A phenylalanine sits at one end of this site, and a row of leucines runs away from it along a helix, bordered by arginines and acidic side chains. The target is a bacteriohemerythrin from Fundidesulfovibrio, and the binder is a helical miniprotein of 84 residues.

Target sequence: MPVIQWEERMSVGVYLIDEQHRELVGLINAIDHAVDRGAGRDEVSRYIRRFYDYTTTHFKTEESLMDHATYPEYFTQVREHLDCSLKALEFHRRFVEESDFDLKAFLDYIVAWFINHTVGIDQTLADHLLKRGLQDRMR

Starting binder: MSKFKKVEDKIKKLEEEAKRKEDNREFLRALKEFLKEMEREYEEPKKTNDSEARRPAIEYFKELREILEELAEILFKEDERRRQ

Modelled complex:
């Protein structure tokens, strides 16, 4: 049972962004599945590292699109991305350092973040790209 | 230029702390405080459409992203070393 099921309301209508959001869903579900089946801490850590690395790729993609599109909310969204990256690093460090770290709370946080990021923040970016005809820049 | 020197000096201090400290909590806290300080020094231009203010600010945040990636790699490598 995945912690996030992809729903069509999560689609923002920009192929590259939607594709990357689907990848993030898969990585979040992989972390949850590894924890549920009792995977060793090294394996869970590797999934968390993959999630962090892919969020970095995803944020850089959006930041590039925002720059090219002269997106008015560029600085607001870049700051949200940096805060998210820092939070993910903090959770990974705590997972490694604290044997009783509440990984469920971490998963709840990134699930909530993902929903808010996709449904709210990225929808505004996608609408801007679509108005400008820039939705296909990354073919 | 002097703005970037202050940033560079702070990053070097954080890197040295990461290499010497056993507990990465202080490193991550210092990194978070550093980013908050940089946000305050580089307040978003009141007119984000002002091209003279916009381009330097964008380049500054791109550099912050790259610095964060370098520091994250140091953190991940140190965590792997501690598990060995």
């Amino acid at each position: 049972m995945p912690v996030i099921q992809w729903e069509e309301r999560m689609s923002v209508g920009v192929y590259l962004i939607d594709e990357q959001h689907r990848e993030l869903v898969g990585l979040i579900n992989a972390i949850d599945h590894a924890v549920d089946r009792g995977a060793g801490r090294d394996e869970v850590s590797r999934y968390i590292r993959r999630f962090y690395d892919y969020t970095t790729t995803h944020f850089k993609t959006e930041e590039s699109l925002m720059d090219h599109a002269t997106y008015p909310e560029y600085f607001t969204q870049v700051r949200e991305h940096l805060d998210c990256s820092l939070k993910a690093l903090e959770f990974h460090r705590r997972f490694v350092e604290e044997s009783d770290f509440d990984l469920k709370a971490f998963l709840d946080y990134i699930v909530a973040w993902f929903i808010n990021h996709t449904v709210g923040i990225d929808q505004t970016l996608a609408d801007h790209l679509l108005k400008r005809g820039l939705q296909d820049r990354m073919r | 230029m002097s703005k970037f020197k202050k940033v560079e000096d702070k990053i070097k201090k954080l890197e040295e702390e990461a290499k010497r400290k056993e507990d990465n909590r202080e490193f991550l806290r210092a990194l978070k405080e550093f980013l908050k300080e940089m946000e305050r020094e580089y307040e978003e231009p009141k007119k984000t459409n002002d091209s003279e203010a916009r381009r330097p600010a964008i380049e500054y945040f791109k550099e912050l992203r790259e610095i964060l990636e370098e520091l994250a790699e140091i953190l991940f490598k140190e965590d792997e070393r501690r598990r060995q």

Every structure and every change in binding described here is computed, not measured.

The binder lays helices 2 and 3 across the site. Its A57, I58 and F61 gather around the target's F75, its L28, L31 and L35 meet the target's L86 and L89, and its F76 lies among the target's R49, Y52, L89 and H92. All replacements are in the binder, and each mutant is built on and compared with the baseline, the best design up to that point.

On the prediction, E44→A/Y60→N/R65→K would make binding much weaker. In helix 3, K65 keeps the arginine's salt bridge to the target's E63 but gives up its contacts with F59 and K60 and its hydrogen bond to S85. Positions 44 and 60 have no lasting contact with the target, though losing a tyrosine could loosen the binder's own core. The three effects cannot be separated, and the baseline stays.

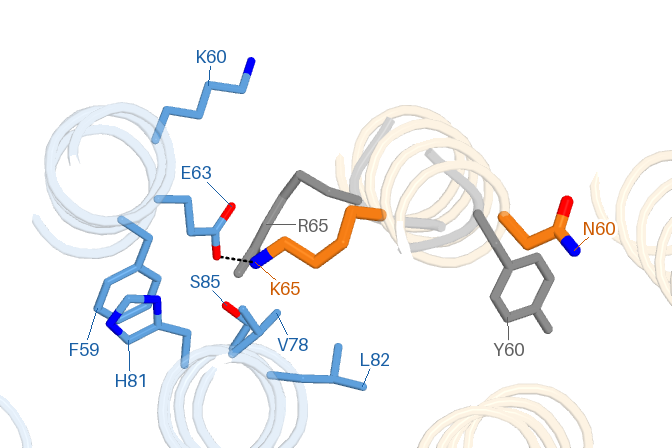
R65→K and Y60→N near the target's F59, K60, E63 and S85, with old side chains gray, new ones orange and target residues blue. Each close-up shows one of several predicted models, with close polar atoms joined by dashes; some don't hold up in repeat predictions, and the text doesn't count them.

L35→H/E39→D/L68→Q hardly moves predicted binding. In helix 2, H35 touches the target's L82 as well as L86, and D39 turns a simple contact with the target's R79 into a salt bridge. Q68 only grazes the target, as the leucine did. The new charge pair may be offset by putting polar groups beside leucines. Nothing is carried forward.

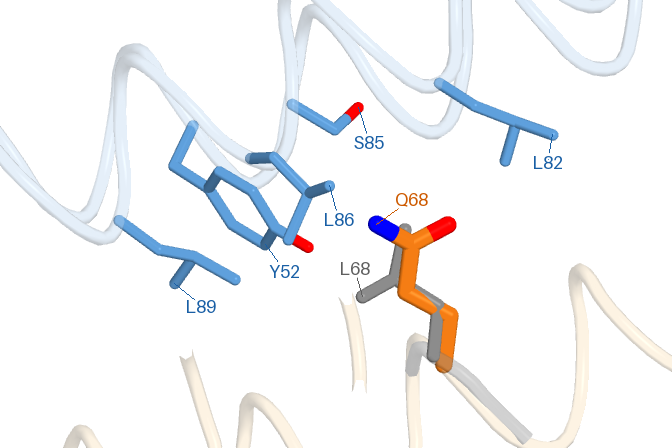
L68→Q with the target's Y52, L82, S85, L86 and L89.

In silico, the E39→N/F61→L/L68→I mutant's affinity improves over the baseline. N39 stays against the target's R79, while the smaller L61 keeps F75 and V78 but releases R79 and L82. I68 now rests properly on the target's L82 and L86. The binder's salt bridges to D67 disappear, so I suspect a better nonpolar fit outweighs them. This becomes the baseline.

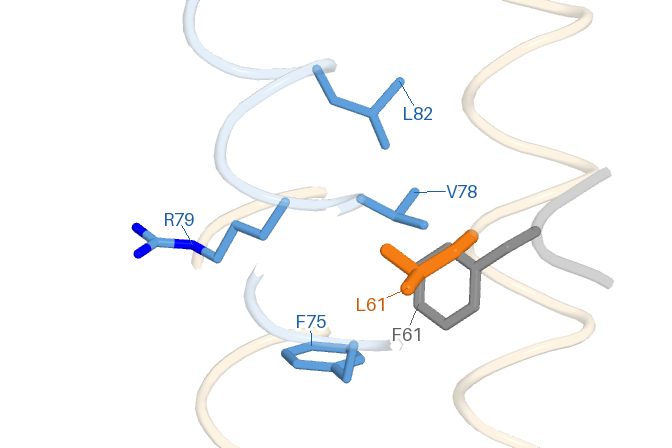
F61→L with the target's F75, V78, R79 and L82.

For L31→N/A72→P, the computation gives far weaker binding. The binder's L31 lay against the target's L86, and its A72 against Y52 and L89. The mutant cannot be placed reliably, so there are no new contacts to read. An amide suits a leucine surface poorly, and proline is likely to disrupt helix 3; either could be responsible. Both are dropped.

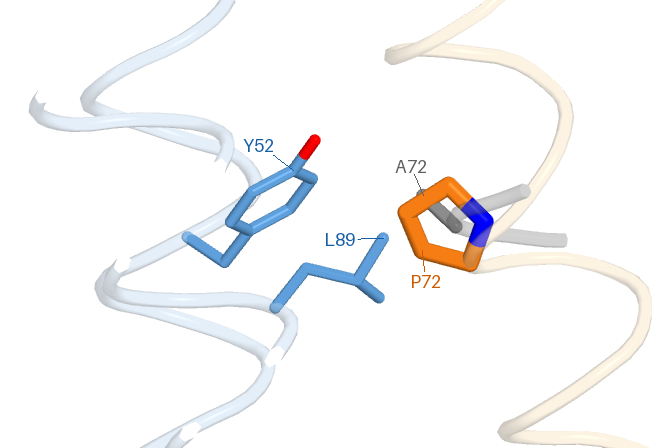
A72→P with the target's Y52 and L89.

F76→Y is likely to be about neutral for binding. The tyrosine keeps the target's R49 and H92 but loses Y52 and L89, and the binder's E73 and E80 lose their salt bridges to R49. The position seems to tolerate a hydroxyl on the ring without profiting from it, and the baseline retains phenylalanine.

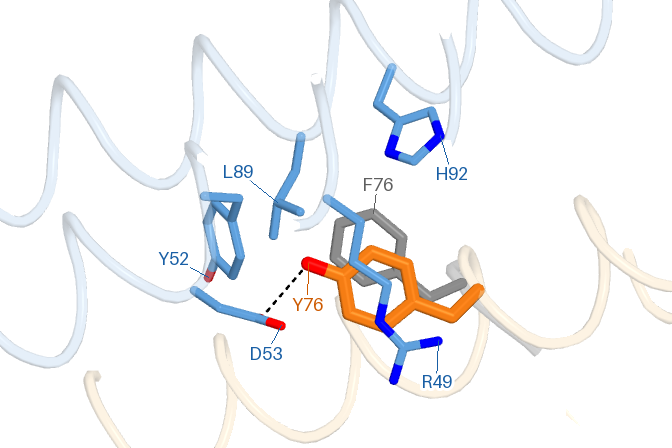
F76→Y with the target's R49, Y52, D53, L89 and H92.

In the P45→A/R65→K mutant, the binder's modelled hold on the target is stronger. K65 preserves the salt bridge to the target's E63 and the contact with L82, shedding only K60. A45 makes no lasting contact, but removing a proline may steady helix 2, where M38 now reaches the target's F75. Both are kept. Lysine is evidently acceptable at 65 here, which suggests that the first mutant suffered from its other replacements or its different background.

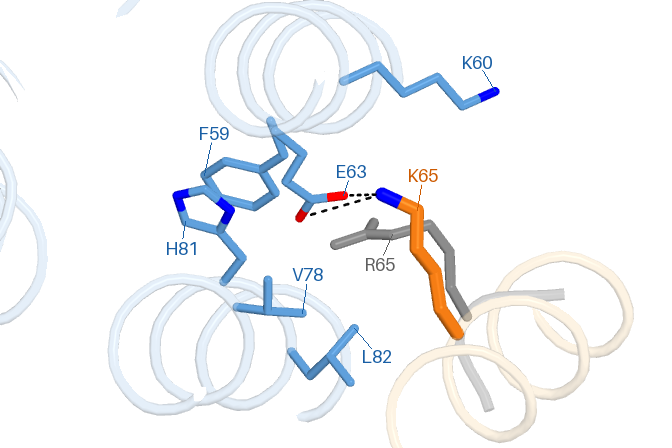
R65→K with the target's K60, E63 and L82 among its neighbors.

On the prediction, V7→I/A18→V/P56→A would make binding stronger. Positions 7 and 18 in helix 1 and 56 in helix 3 have no persistent target contact before or after, and the binder's M38 actually leaves F75. The contacts do not explain the gain; a better-filled core or a more regular helix might. All three enter the baseline.

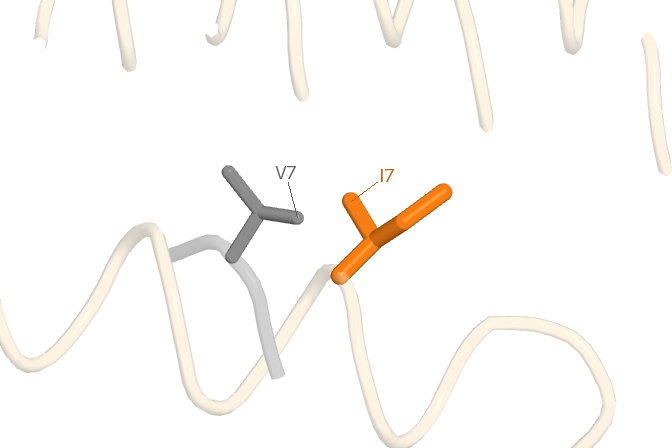
V7→I, with no target residue near enough to be drawn.

R25→M/L35→Q/L75→F impairs predicted binding. M25 still lies along the target's R93, and the new phenylalanine at 75 reaches R93 as well as L89. Q35 hydrogen-bonds to the target's D83 and the backbone of R79 but loses L82, while the binder's L28 comes off R93. Perhaps the hydrogen bonds do not repay the lost nonpolar contact. The baseline stands.

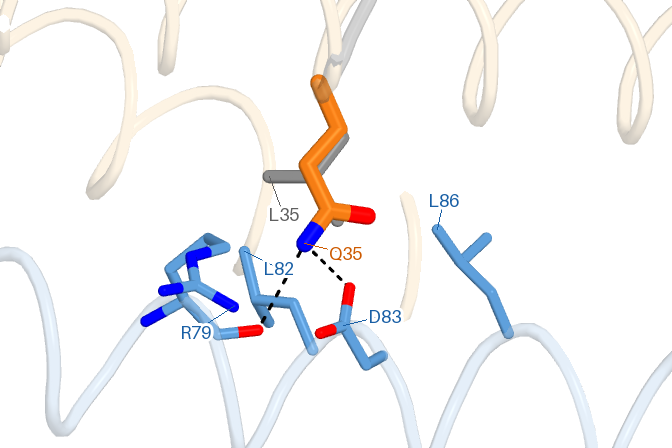
L35→Q with the target's R79, L82, D83 and L86.

In silico, the R25→Q/L28→S/I58→Y mutant's affinity declines. Q25 only brushes the target's R93, and S28 gives up the leucine's contacts with L89, E90 and R93. In helix 3, Y58 keeps the target's Y74 but no longer covers F75. Contact thins at both ends of the site, which plausibly accounts for the result, and none of this is kept.

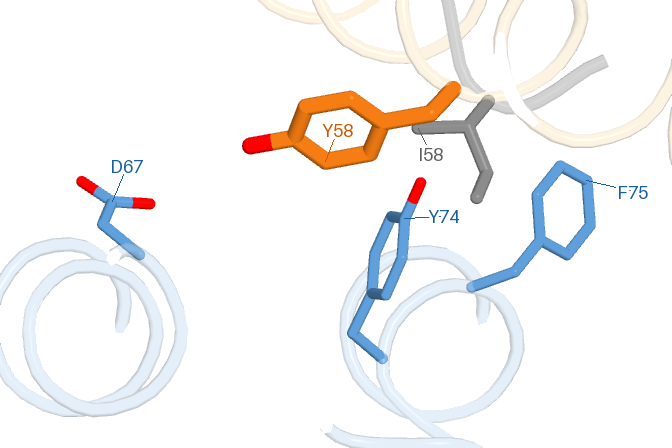
I58→Y with the target's D67, Y74 and F75.

The computed result for L28→Y/K65→E/F76→A is much weaker binding. Y28 still meets the target's L89 and R93, but E65 puts a negative charge beside the target's E63, where there had been a salt bridge. A76 largely vacates the space among R49, Y52, L89 and H92, and the binder shifts on the target. Repulsion and the missing ring are both reasonable suspects. The mutant is set aside.

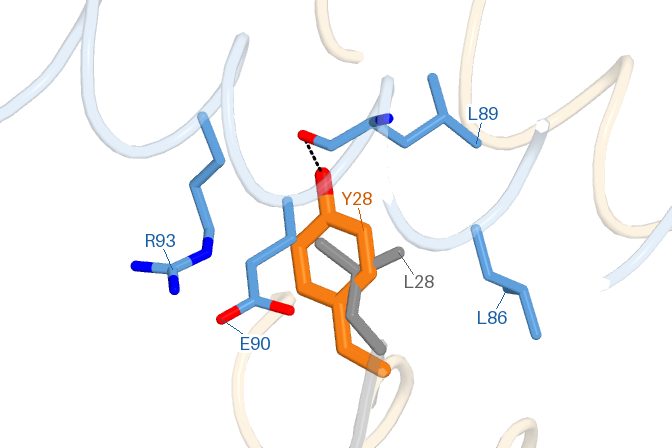
L28→Y with the target's L86, L89, E90 and R93.

L31→W/L71→F is likely to be detrimental to binding. W31 touches the target's L86, just as leucine did, and F71 loses even the slight contact its predecessor had with L89. The larger rings find no new partners and may crowd the binder's helices. Salt bridges gained with the target's K60 and R49 do not rescue the mutant, so both leucines remain.

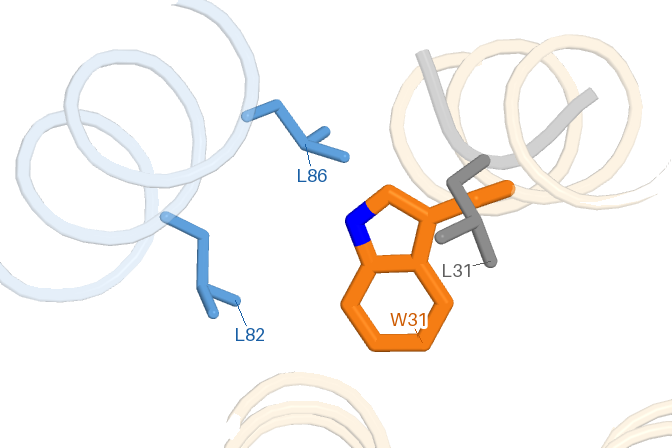
L31→W with the target's L82 and L86.

With E69→S, the binder's modelled grip is stronger. This helix 3 position is marginal: the glutamate grazed the target's K60, and the serine grazes Y52. Elsewhere, the binder's N24 gains a hydrogen bond to the target's E97 and its L71 settles on L89. A small side chain may let the helices seat more closely. S69 joins the baseline.

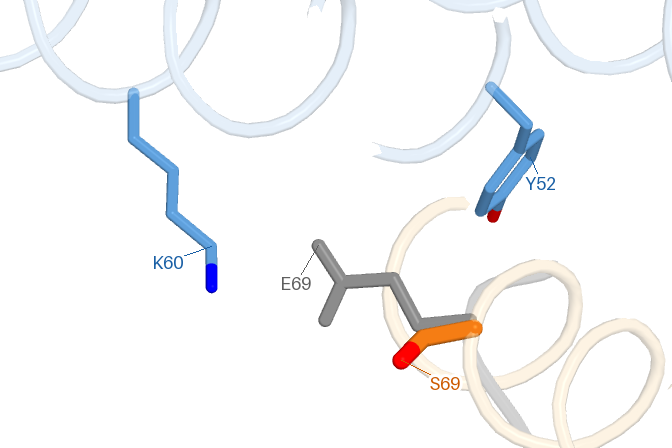
E69→S with the target's Y52 and K60.

On the prediction, S69→T would make binding weaker. Threonine skims the target's Y52 much as serine does, but the binder's N24 loses R93 and E97, and its D79 leaves V96. Since glutamate and threonine both fare worse than serine, I infer that little bulk is wanted here, although the local contacts do not show a clash. Serine stays.

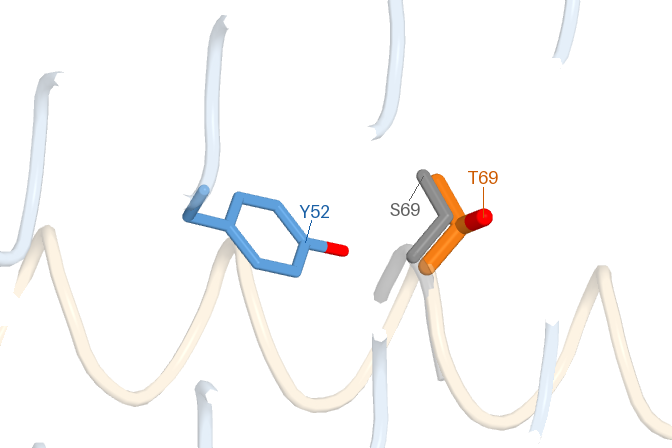
S69→T with the target's Y52.

A72→L/D79→L/E80→D, all in helix 3, severely impairs predicted binding. Alanine fitted against the target's Y52 and L89, whereas the larger L72 makes only glancing contacts. L79 reaches L89, H92 and R93 but forfeits V96 and the aspartate's hydrogen bond to S45. D80 keeps the salt bridge to the target's R49 and adds a hydrogen bond to H92. The leucines may prop the helix away from the surface. All three are discarded.

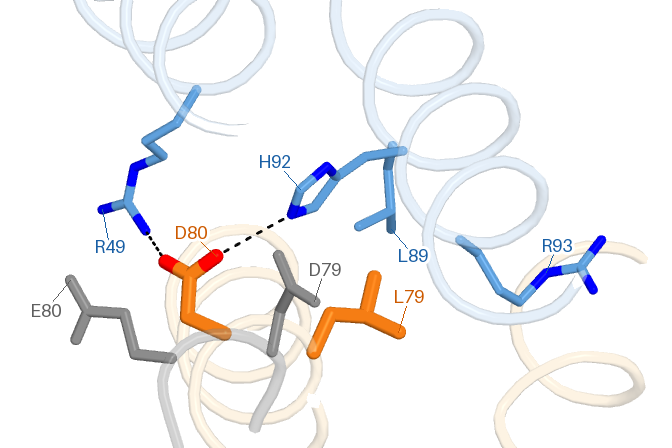
D79→L and E80→D, with the old binder laid onto the new pose, near the target's R49, L89, H92 and R93.

In silico, N39→H lowers affinity relative to the baseline. Histidine lies against the target's R79 and hydrogen-bonds to it, as asparagine does, so the local contacts offer no explanation. The losses are distant: the binder's N24 leaves R93 and E97, and its L71 leaves L89. The ring may nudge helix 2 out of position. N39 is retained.

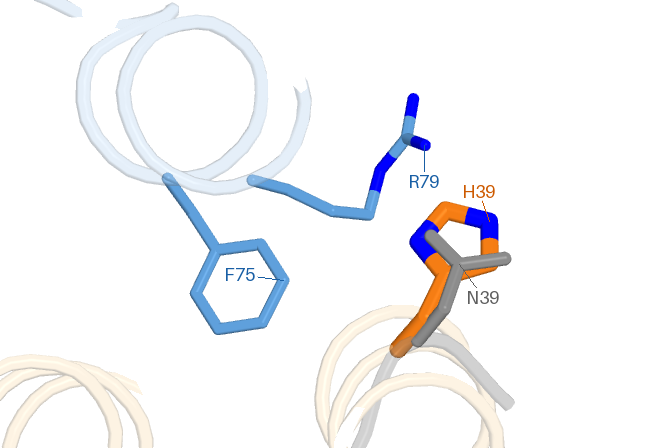
N39→H with the target's F75 and R79.

For N24→Q/L28→K/A57→G, the computed binding is far weaker. Q24 lets go of the target's R93 and E97, and K28 trades the leucine's contacts with L89 and R93 for a positive charge next to that arginine. G57 has little left to offer the target's F75 and may also loosen helix 3. Each looks unfavorable, though none is tested alone, and the baseline holds.

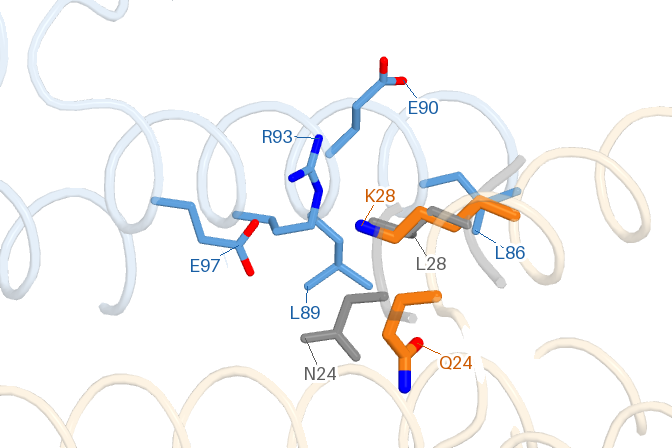
L28→K and N24→Q with the target's L86, L89, E90, R93 and E97.

Y42→L is likely to be strongly detrimental to binding. Both side chains touch the target's F75 from helix 2, yet with leucine the binder's L35 loses R79 and its N24 loses R93 and E97. As this is a lone replacement, the cost belongs to position 42. The aromatic ring probably fits against F75, or braces the helix, in a way leucine cannot. Tyrosine stays.

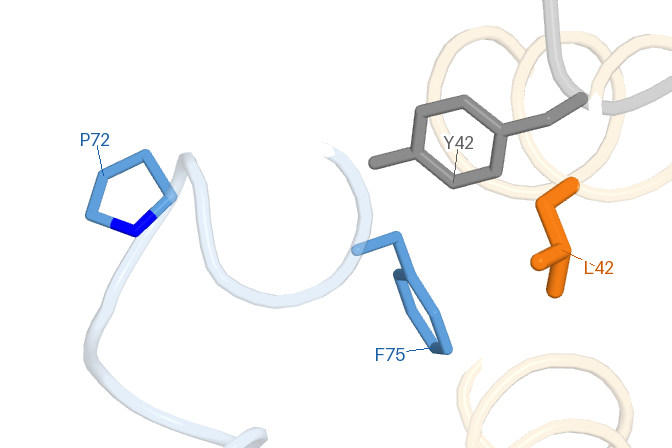
Y42→L with the target's P72 and F75.

In the L31→Y/Y42→Q/L61→F mutant, the binder's modelled hold is much weaker. Y31 spreads from the target's L86 onto L82 and L89, hydrogen-bonding to the backbone of L82. Q42 touches F75 and hydrogen-bonds to T76, while F61 keeps F75 but loses V78 and L82. The binder shifts, pulling its N24, R25 and L28 away from E97, R93 and L89 respectively. The result is consistent with a need for the ring at 42, though the other replacements may contribute. It is not kept.

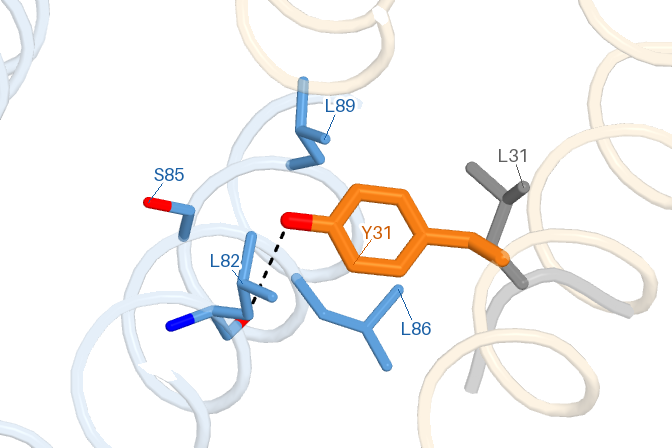
L31→Y with the target's L82, S85, L86 and L89.

The best design is therefore the baseline reached with E69→S. It carries V7→I/A18→V/E39→N/P45→A/P56→A/F61→L/R65→K/L68→I/E69→S, has a confidently modelled interface, and is predicted to bind far better than the start.

Final binder: MSKFKKIEDKIKKLEEEVKRKEDNREFLRALKEFLKEMNREYEEAKKTNDSEARRAAIEYLKELKEIISELAEILFKEDERRRQ

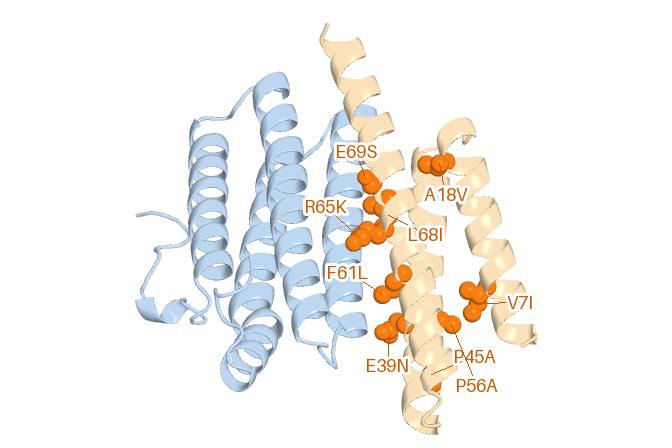
The whole final complex, with the target pale blue, the binder pale orange and side chains that differ from the start as orange spheres.

The predictions favor a binder that covers the target's F75 and leucine row with closely fitted nonpolar side chains. Around F75, that means tyrosine at binder position 42, with A57, I58 and L61. Along the target's L82, L86 and L89, it means leucines at 28, 31, 35, 64 and 71, isoleucine at 68 and alanine at 72. An aromatic ring at 76 suits the space by the target's R49 and H92, and serine is preferred at 69.

At the rim, the models favor a positive residue at 65 facing the target's E63, an acid at 80 facing R49, and hydrogen bonds from the binder's N24, N39 and D79 to the target's E97, R79 and S45. They disfavor losing the ring at 42 or enlarging 69. More tentatively, since those replacements came in groups, they argue against helical prolines, extra bulk at 31, 71 or 72, a small polar or positive residue at 28, and an acid at 65.